Client: Which surface of thioredoxin does this 84-residue, three-helix minibinder cover? These are the sequences.
Target, thioredoxin: MLQEWKKEENDFVALYFYTPLCGTCKVGERMLEVVQVALPEVKIYKVNINLHVEWAHEWKIESVPCLVVVKGGKVVEKRYAMQSVGHLYELLKEKLG
Starting design: GLSEEQREYLRKLNGENEEDRIRERKETIRQMPRWMEDMVEFGERIKDPELREAVLARVRIVIAEMREIKPEQIAEIRAWLAQQ

Consultant: It covers the face around the paired cysteines that thioredoxin uses to reduce disulfides. The target's side has a greasy stretch (Val27, Met31, Val34, Val37, Ala38), a second patch around Ile49, Val53 and Ala56, and loops at Ile61 to Val64 and Gln83 to Ser84. Charge is scattered among these: Lys26, Arg30 and Glu33. The binder lays helix 1 over the Ile49 to Val64 region, helix 2 along Val27, Met31 and the Gln83 loop, and helix 3 against Arg30, Val34 and Val37. Structures and outcomes alike are computed, the outcomes from a model's scoring of the interface; nothing here is measured.

Client: Round 1 is p.Leu10Phe, in helix 1. What does it do?

Consultant: Predicted affinity stays about level, so the starting design remains the best design so far. Leu10 rests on the target's Val53. Phe10 reaches further, touching the target's Ile49, Asn50, Val53 and Ala56, but the binder's Gln6 loses its own contact with Val53. The larger ring probably gains surface partly at a neighbor's expense.

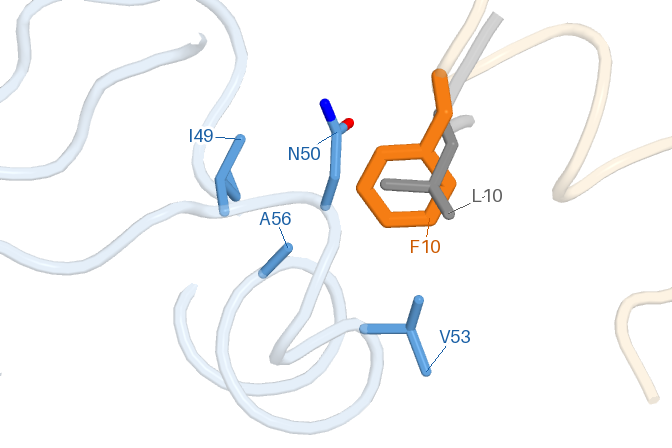
Close-up of p.Leu10Phe, with the old side chain in gray, the new one in orange and the target's Ile49, Asn50, Val53 and Ala56 in blue. Dashes in these pictures mark polar contacts in a single prediction; the text counts only contacts that most of the models share.

Client: Round 2 moves to the start of helix 2, with p.Arg25Asn. Helpful or harmful?

Consultant: Neither, by the calculation, and the swap is not carried forward. Arg25 only grazes the target's Gly23, whereas the Asn25 side chain hydrogen-bonds to that glycine's backbone. A shorter polar group can evidently serve here, but one added hydrogen bond brings no predicted gain.

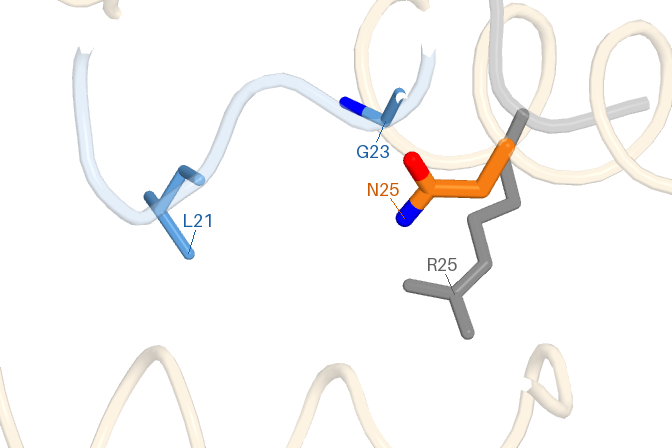
Close-up of p.Arg25Asn beside the target's Leu21 and Gly23.

Client: Round 3 is p.Arg58His, in helix 3. Does the complex change?

Consultant: It is predicted to be no more and no less stable, so the best design so far stands. Arg58 lies against the target's Glu33, Val34 and Val37. His58 keeps all three and adds a hydrogen bond to Glu33. Around it, the binder's Met39 shifts from the target's Val85 toward Arg30 and Val34, and Thr28 trades contact with Val27 for a hydrogen bond to the backbone of Thr24. Such gains and losses may roughly cancel.

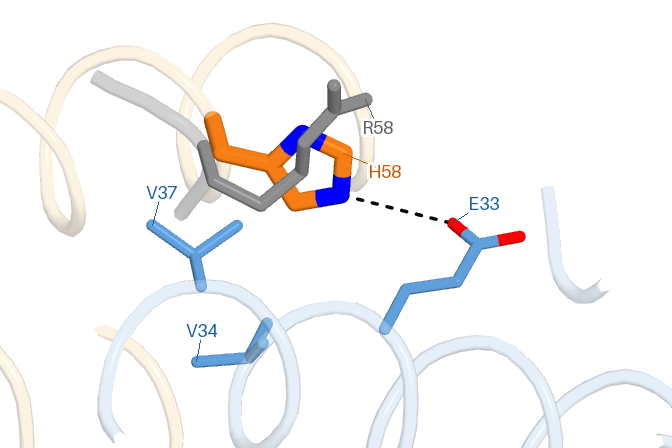
Close-up of p.Arg58His against the target's Glu33, Val34 and Val37.

Client: Round 4 goes back to helix 1 with p.Glu5Gln. What follows from removing that charge?

Consultant: No clear change in predicted affinity, and the swap is set aside. Glu5 hydrogen-bonds to the target's His57; Gln5, similar in size but uncharged, makes only slight contact with it. That hydrogen bond therefore seems to carry little weight in the prediction.

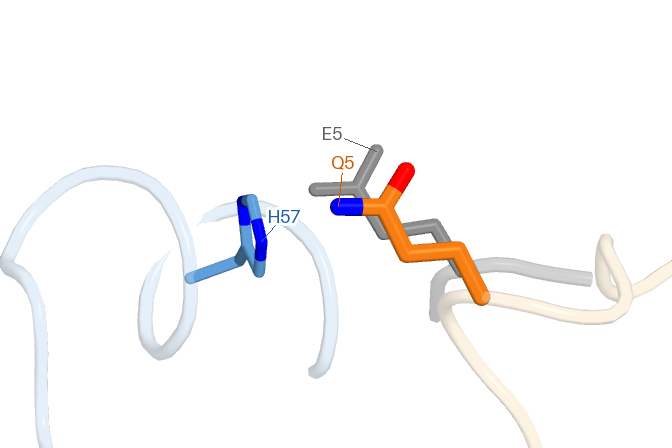
Close-up of p.Glu5Gln near the target's His57.

Client: Round 5 pairs p.Arg30Lys in helix 2 with p.Gln83Ala near the end of helix 3. Together, do they matter?

Consultant: The calculation is indifferent to the pair, and neither is kept. Both binder positions sit clear of the target before and after, which fits the flat result. The one shift is elsewhere: the binder's Glu65 loses some contact with the target's Arg30.

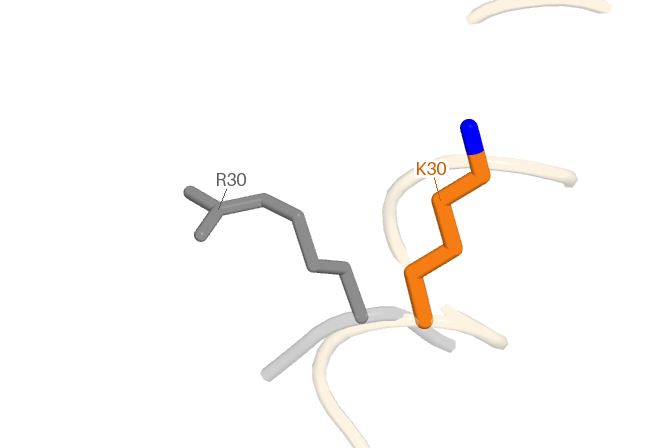
Close-up of p.Arg30Lys, with no target residue close enough to be drawn.

Client: Round 6 is p.Arg21Asn, also in helix 2. Does the target notice?

Consultant: Hardly: predicted affinity is unchanged, and the best design so far stays as it was. Arg21 makes only a glancing contact with the target's Leu21, and the shorter Asn21 makes none. There is little here to lose.

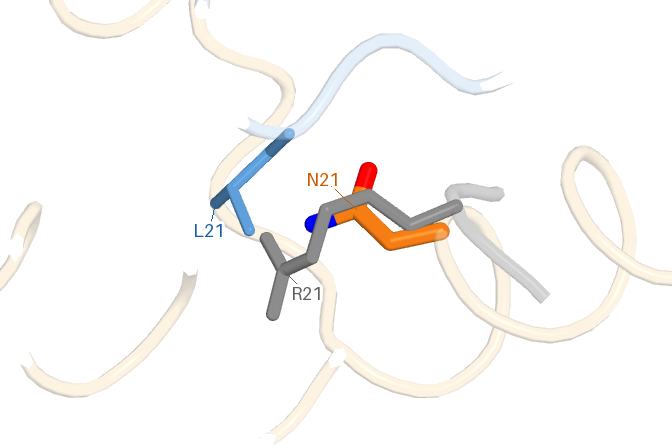
Close-up of p.Arg21Asn near the target's Leu21.

Client: Round 7 combines p.Glu24Asp in helix 2 with p.Leu81Glu in helix 3. How does the pair fare?

Consultant: Predicted affinity is higher, and both swaps are carried forward. Glu24 rests on the target's Thr24; Asp24 stays there and adds a hydrogen bond to it. Residue 81 touches no target residue in either form. Elsewhere the binder's Glu72 forms a salt bridge with the target's Lys26, while Tyr9 and Met39 each give up a contact. The new polar contacts may help, but the two swaps came together, so neither can claim the gain.

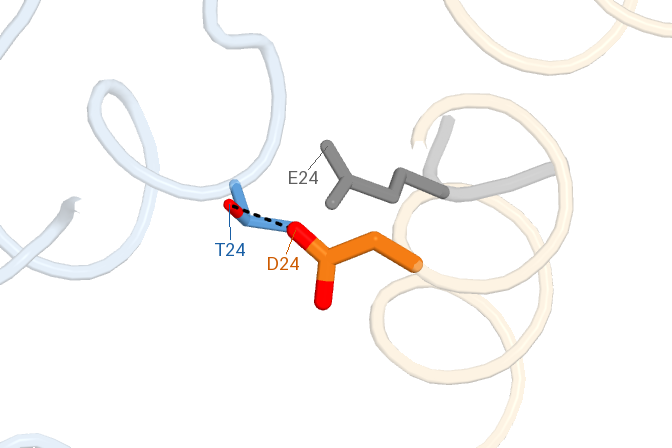
Close-up of p.Glu24Asp at the target's Thr24.

Client: Round 8 builds on that design with p.Asn14Ser, in helix 1. Better or worse?

Consultant: About the same, so Asn14 stays. Asn14 lies on the target's Thr19 and hydrogen-bonds to Asn50; the smaller Ser14 loses that bond and just brushes Thr19. The binder's Trp35 also loses its hydrogen bond to the backbone of Gln83, but Asp38 gains one to Ser84 and Ile69 reaches Val27. The new contacts may offset the lost ones.

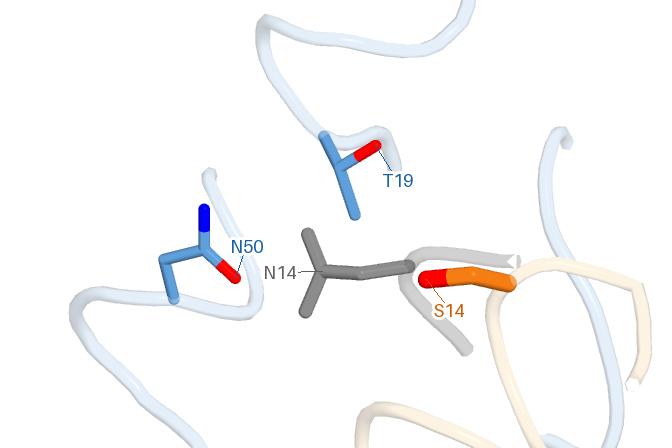
Close-up of p.Asn14Ser by the target's Thr19 and Asn50.

Client: Round 9 is p.Trp35Arg, in helix 2. What comes of trading a large aromatic for a charged chain?

Consultant: The swap is favored by the calculation, and Arg35 joins the best design so far. Trp35 lies across the target's Val27, Met31, Gln83 and Ser84 and hydrogen-bonds to the backbone of Gln83. Arg35 keeps Val27, Met31 and that hydrogen bond, giving up only the contact with the loop's side. Arginine has a long, partly greasy chain with a polar end, which may suit a spot that is part hydrophobic and part polar. The contacts alone don't fully explain the gain. This swap was made alone, so the gain belongs to it.

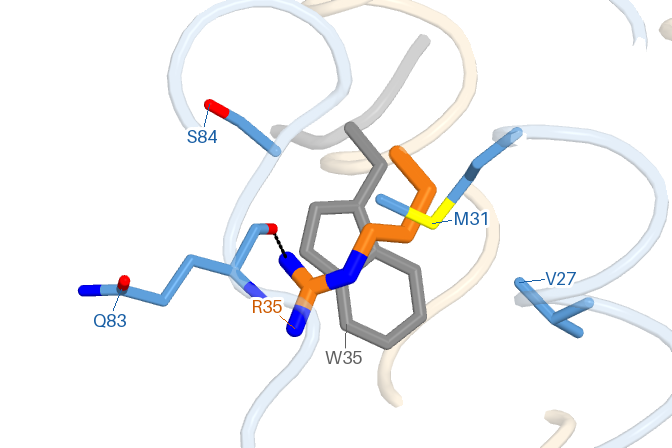
Close-up of p.Trp35Arg over the target's Val27, Met31, Gln83 and Ser84.

Client: Round 10 changes two helix 2 positions again: p.Asp24Gln and p.Arg35Ser. Is there any advantage?

Consultant: No, the pair is expected to hurt, and both are dropped. In the current design, the Asp24 side chain hydrogen-bonds to the target's Thr24 and to the backbone of Gly23 and Thr24. Gln24 loses all of that and only skims Thr24. Ser35 is too short to keep Arg35's contacts with Val27, Met31 and Gln83. Either loss could account for the drop; the round doesn't separate them.

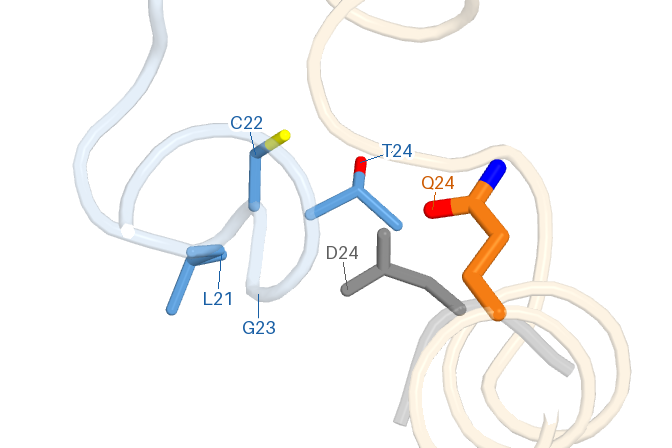
Close-up of p.Asp24Gln around the target's Leu21, Cys22, Gly23 and Thr24.

Client: Round 11 is p.Phe42Leu, further along helix 2. Does the smaller side chain cost anything?

Consultant: Nothing clear in predicted affinity, though nothing is gained and Phe42 stays. Phe42 spans the target's Val34, Ala38, Val85, Gly86 and Tyr89; Leu42 keeps only Val85 and Tyr89. The binder's Gln31, Asp38 and Met39 pick up contacts nearby, which may compensate. The site appears to accept a smaller greasy group.

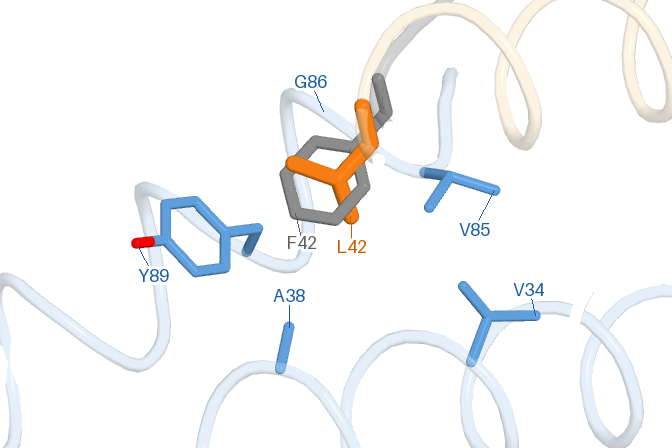
Close-up of p.Phe42Leu by the target's Val34, Ala38, Val85, Gly86 and Tyr89.

Client: Round 12 brings in two lysines, p.Leu13Lys in helix 1 and p.Arg58Lys in helix 3. What is the verdict?

Consultant: Together they are predicted to destabilize the complex, and neither is kept. Leu13 sits on the target's Ile49, Glu62 and Ser63, and Lys13 loses all three. Lys58 holds on to Val34 and Val37 and even forms a salt bridge with Glu33. The likelier culprit is therefore the charged chain replacing a greasy one at 13, though the pairing leaves that unproven.

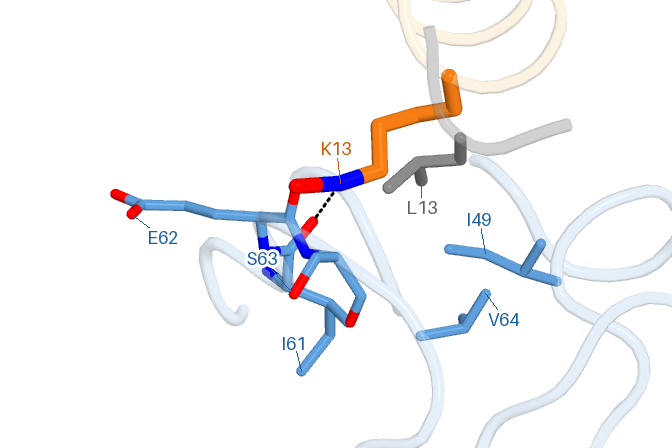
Close-up of p.Leu13Lys near the target's Ile49, Ile61, Glu62, Ser63 and Val64.

Client: Round 13 tries p.Leu13Tyr with p.Val62Leu, in helices 1 and 3. Does an aromatic do better at 13?

Consultant: Not in this pairing: predicted affinity is lower, and the best design so far stands. Tyr13 actually adds contact with the target's Ala56 and Ile61, including a hydrogen bond to the backbone of Ile61. But the binder's Tyr9 loses its contact with Ile61 and its hydrogen bond to the backbone of Ala56, and Leu10 loses Ile49. Leu62 moves from Val34 to Glu33 while keeping Arg30. Crowding by the bulkier Tyr13 is one possible reason, but the two swaps can't be told apart.

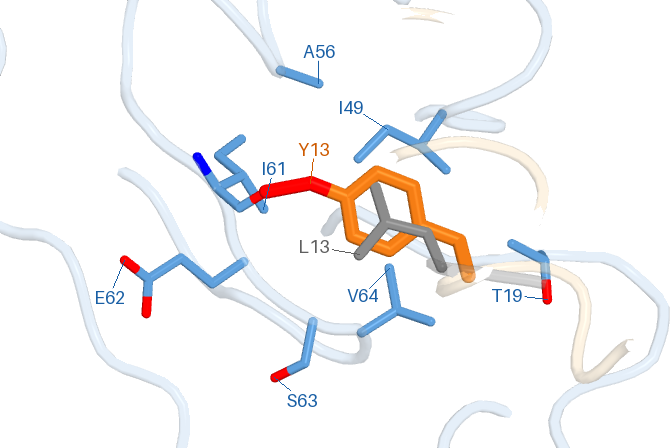
Close-up of p.Leu13Tyr among the target's Thr19, Ile49, Ala56, Ile61, Glu62, Ser63 and Val64.

Client: Round 14 is p.Val55Pro, in helix 3. What happens there?

Consultant: The swap is disfavored by the calculation, so Val55 stays. Both residues touch the target's Val37 and Ala38, so the direct contacts don't explain the drop. Proline lacks the backbone hydrogen that helices use in their hydrogen bonding, so strain in helix 3 is a reasonable inference.

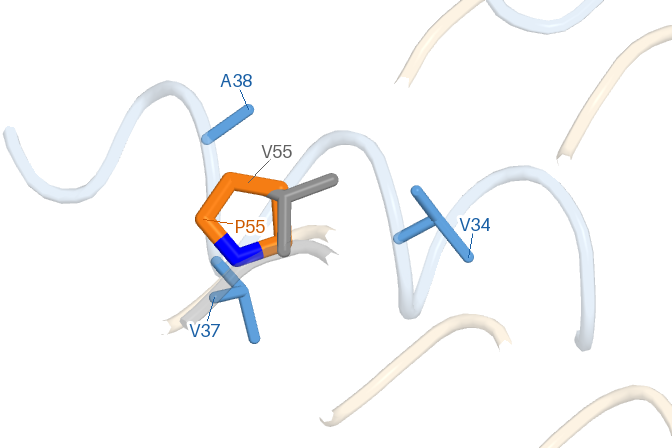
Close-up of p.Val55Pro by the target's Val34, Val37 and Ala38.

Client: Round 15 trims two helix 1 residues, p.Tyr9Leu and p.Leu13Val. Is the trimming costly?

Consultant: Surprisingly, predicted affinity barely shifts, and the swaps are not adopted. Tyr9 touches the target's Val53, Ala56, His57 and Ile61 and hydrogen-bonds to the backbone of Ala56 and Ile61. Leu9 keeps only Ala56, adds Glu62 and loses both hydrogen bonds. Val13 stays on Ile49 and Ser63 and gains Thr19 and Val64. Both sites remain greasy, which may be why the pair is tolerated.

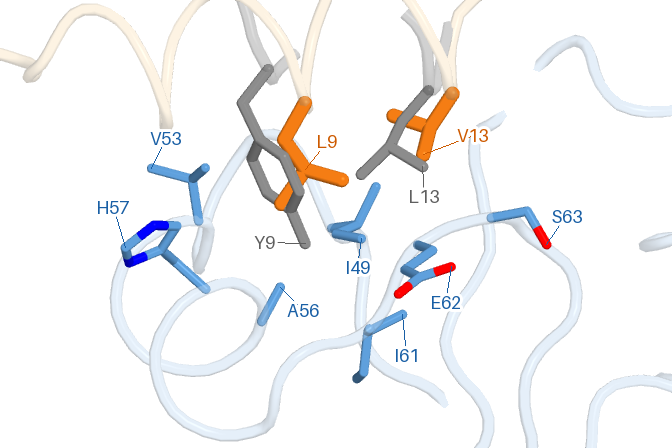
Close-up of p.Tyr9Leu and p.Leu13Val by the target's Ile49, Val53, Ala56, His57, Ile61, Glu62 and Ser63.

Client: Round 16 joins p.Met39Trp in helix 2 with p.Arg58Leu in helix 3. Is more greasy surface useful?

Consultant: Far from it: predicted affinity is much lower, and both swaps are rejected. Trp39 keeps Met39's contacts with the target's Met31 and Val85 and adds Val27. Leu58 keeps Val34, loses Val37 and touches Glu33, where it can offer no charge. The binder's Tyr9 and Val62 also lose contacts. These changes look too modest to explain so large a drop, and the round can't assign blame.

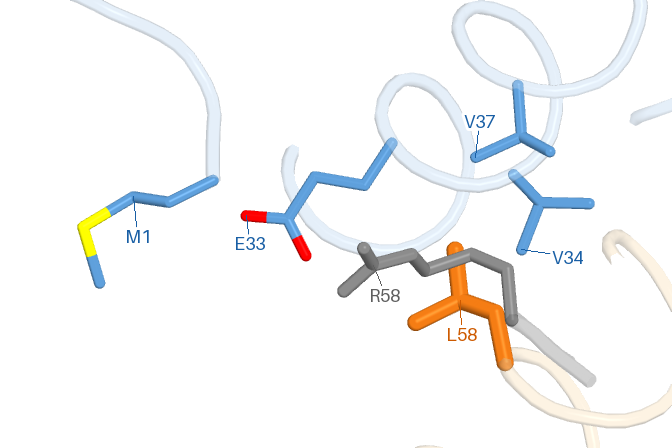
Close-up of p.Arg58Leu by the target's Met1, Glu33, Val34 and Val37.

Client: Round 17 puts aromatics at two places, p.Asp24Tyr in helix 2 and p.Leu51Phe in helix 3. Do they earn their place?

Consultant: They don't; the pair is expected to weaken binding, and Asp24 and Leu51 remain. Tyr24 loses Asp24's hydrogen bonds to the target's Gly23 and Thr24 and leaves only a light touch on Thr24. Phe51 settles more firmly on Ala38, but the binder's Val55 loses Val37. Losing the small acid's polar contacts is a plausible cause, not an isolated one.

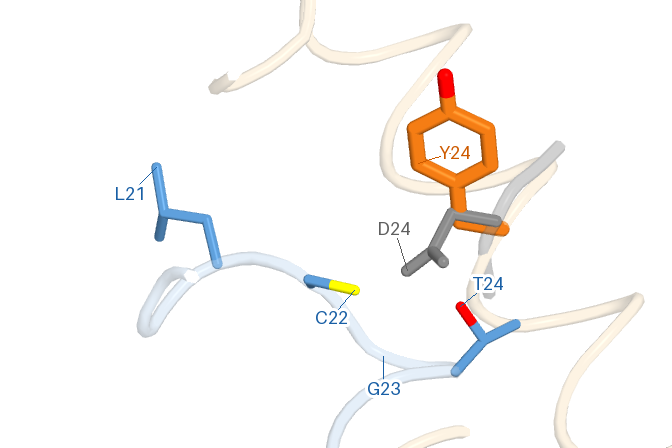
Close-up of p.Asp24Tyr around the target's Leu21, Cys22, Gly23 and Thr24.

Client: Round 18 is p.Lys12Met in helix 1 with p.Val59Phe in helix 3. How do they do?

Consultant: Predicted affinity is lower again, and neither swap is kept. Residue 12 has only a marginal contact with the target's Glu62 either way. Val59 rests on Val34, but Phe59 loses it, and so does the neighboring Val62. Phenylalanine may be too large for this spot, though the pairing leaves some doubt.

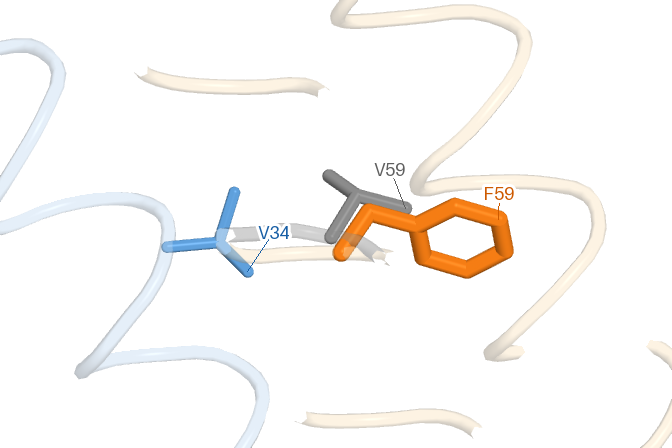
Close-up of p.Val59Phe near the target's Val34.

Client: Which design comes out on top, and what does this target want from a binder?

Consultant: The overall best is the design from the p.Trp35Arg round, which also carries p.Glu24Asp and p.Leu81Glu. Its predicted affinity is far higher than the starting design's.
Final design: GLSEEQREYLRKLNGENEEDRIRDRKETIRQMPRRMEDMVEFGERIKDPELREAVLARVRIVIAEMREIKPEQIAEIRAWEAQQ

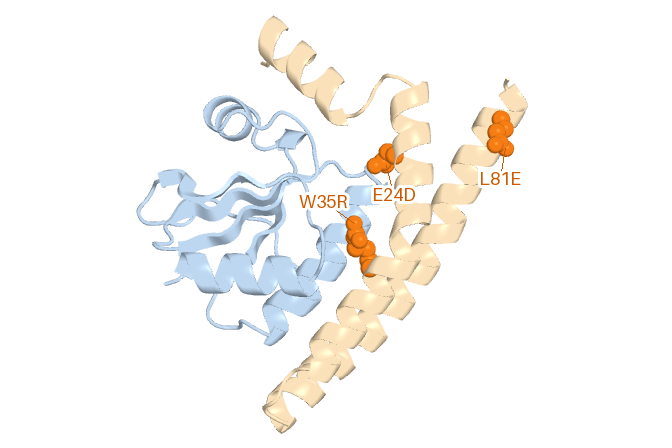
The whole final complex, with the target in pale blue, the binder in pale orange and the swapped side chains as orange spheres.

Client: And the lessons by position?

Consultant: At 35, the predictions favor a long chain that lies on the target's Val27 and Met31 and hydrogen-bonds to the Gln83 backbone; arginine beats tryptophan there in a clean comparison. At 24, they favor a short acid facing Gly23 and Thr24, since glutamine and tyrosine both appear in losing pairs.

Helix 1 should stay greasy at 13, over Ile49 and Ser63: valine is tolerated alongside p.Tyr9Leu, while lysine and tyrosine fall in losing pairs. In helix 3, modest greasy residues suit 55, 59 and 62, against Val34, Val37 and Ala38. Proline at 55 is clearly disfavored, and phenylalanine at 59 is suspect. At 58, beside Glu33, arginine or histidine serves, while leucine belongs to the worst pair, together with tryptophan at 39.

Positions 5, 10, 14, 25 and 42 tolerate the single swaps tried, so they offer freedom rather than clear gains. What the predictions favor avoiding is extra bulk where the fit is already close, and the loss of polar groups that meet the target's loops and backbone. Whether any of these designs really binds remains unknown.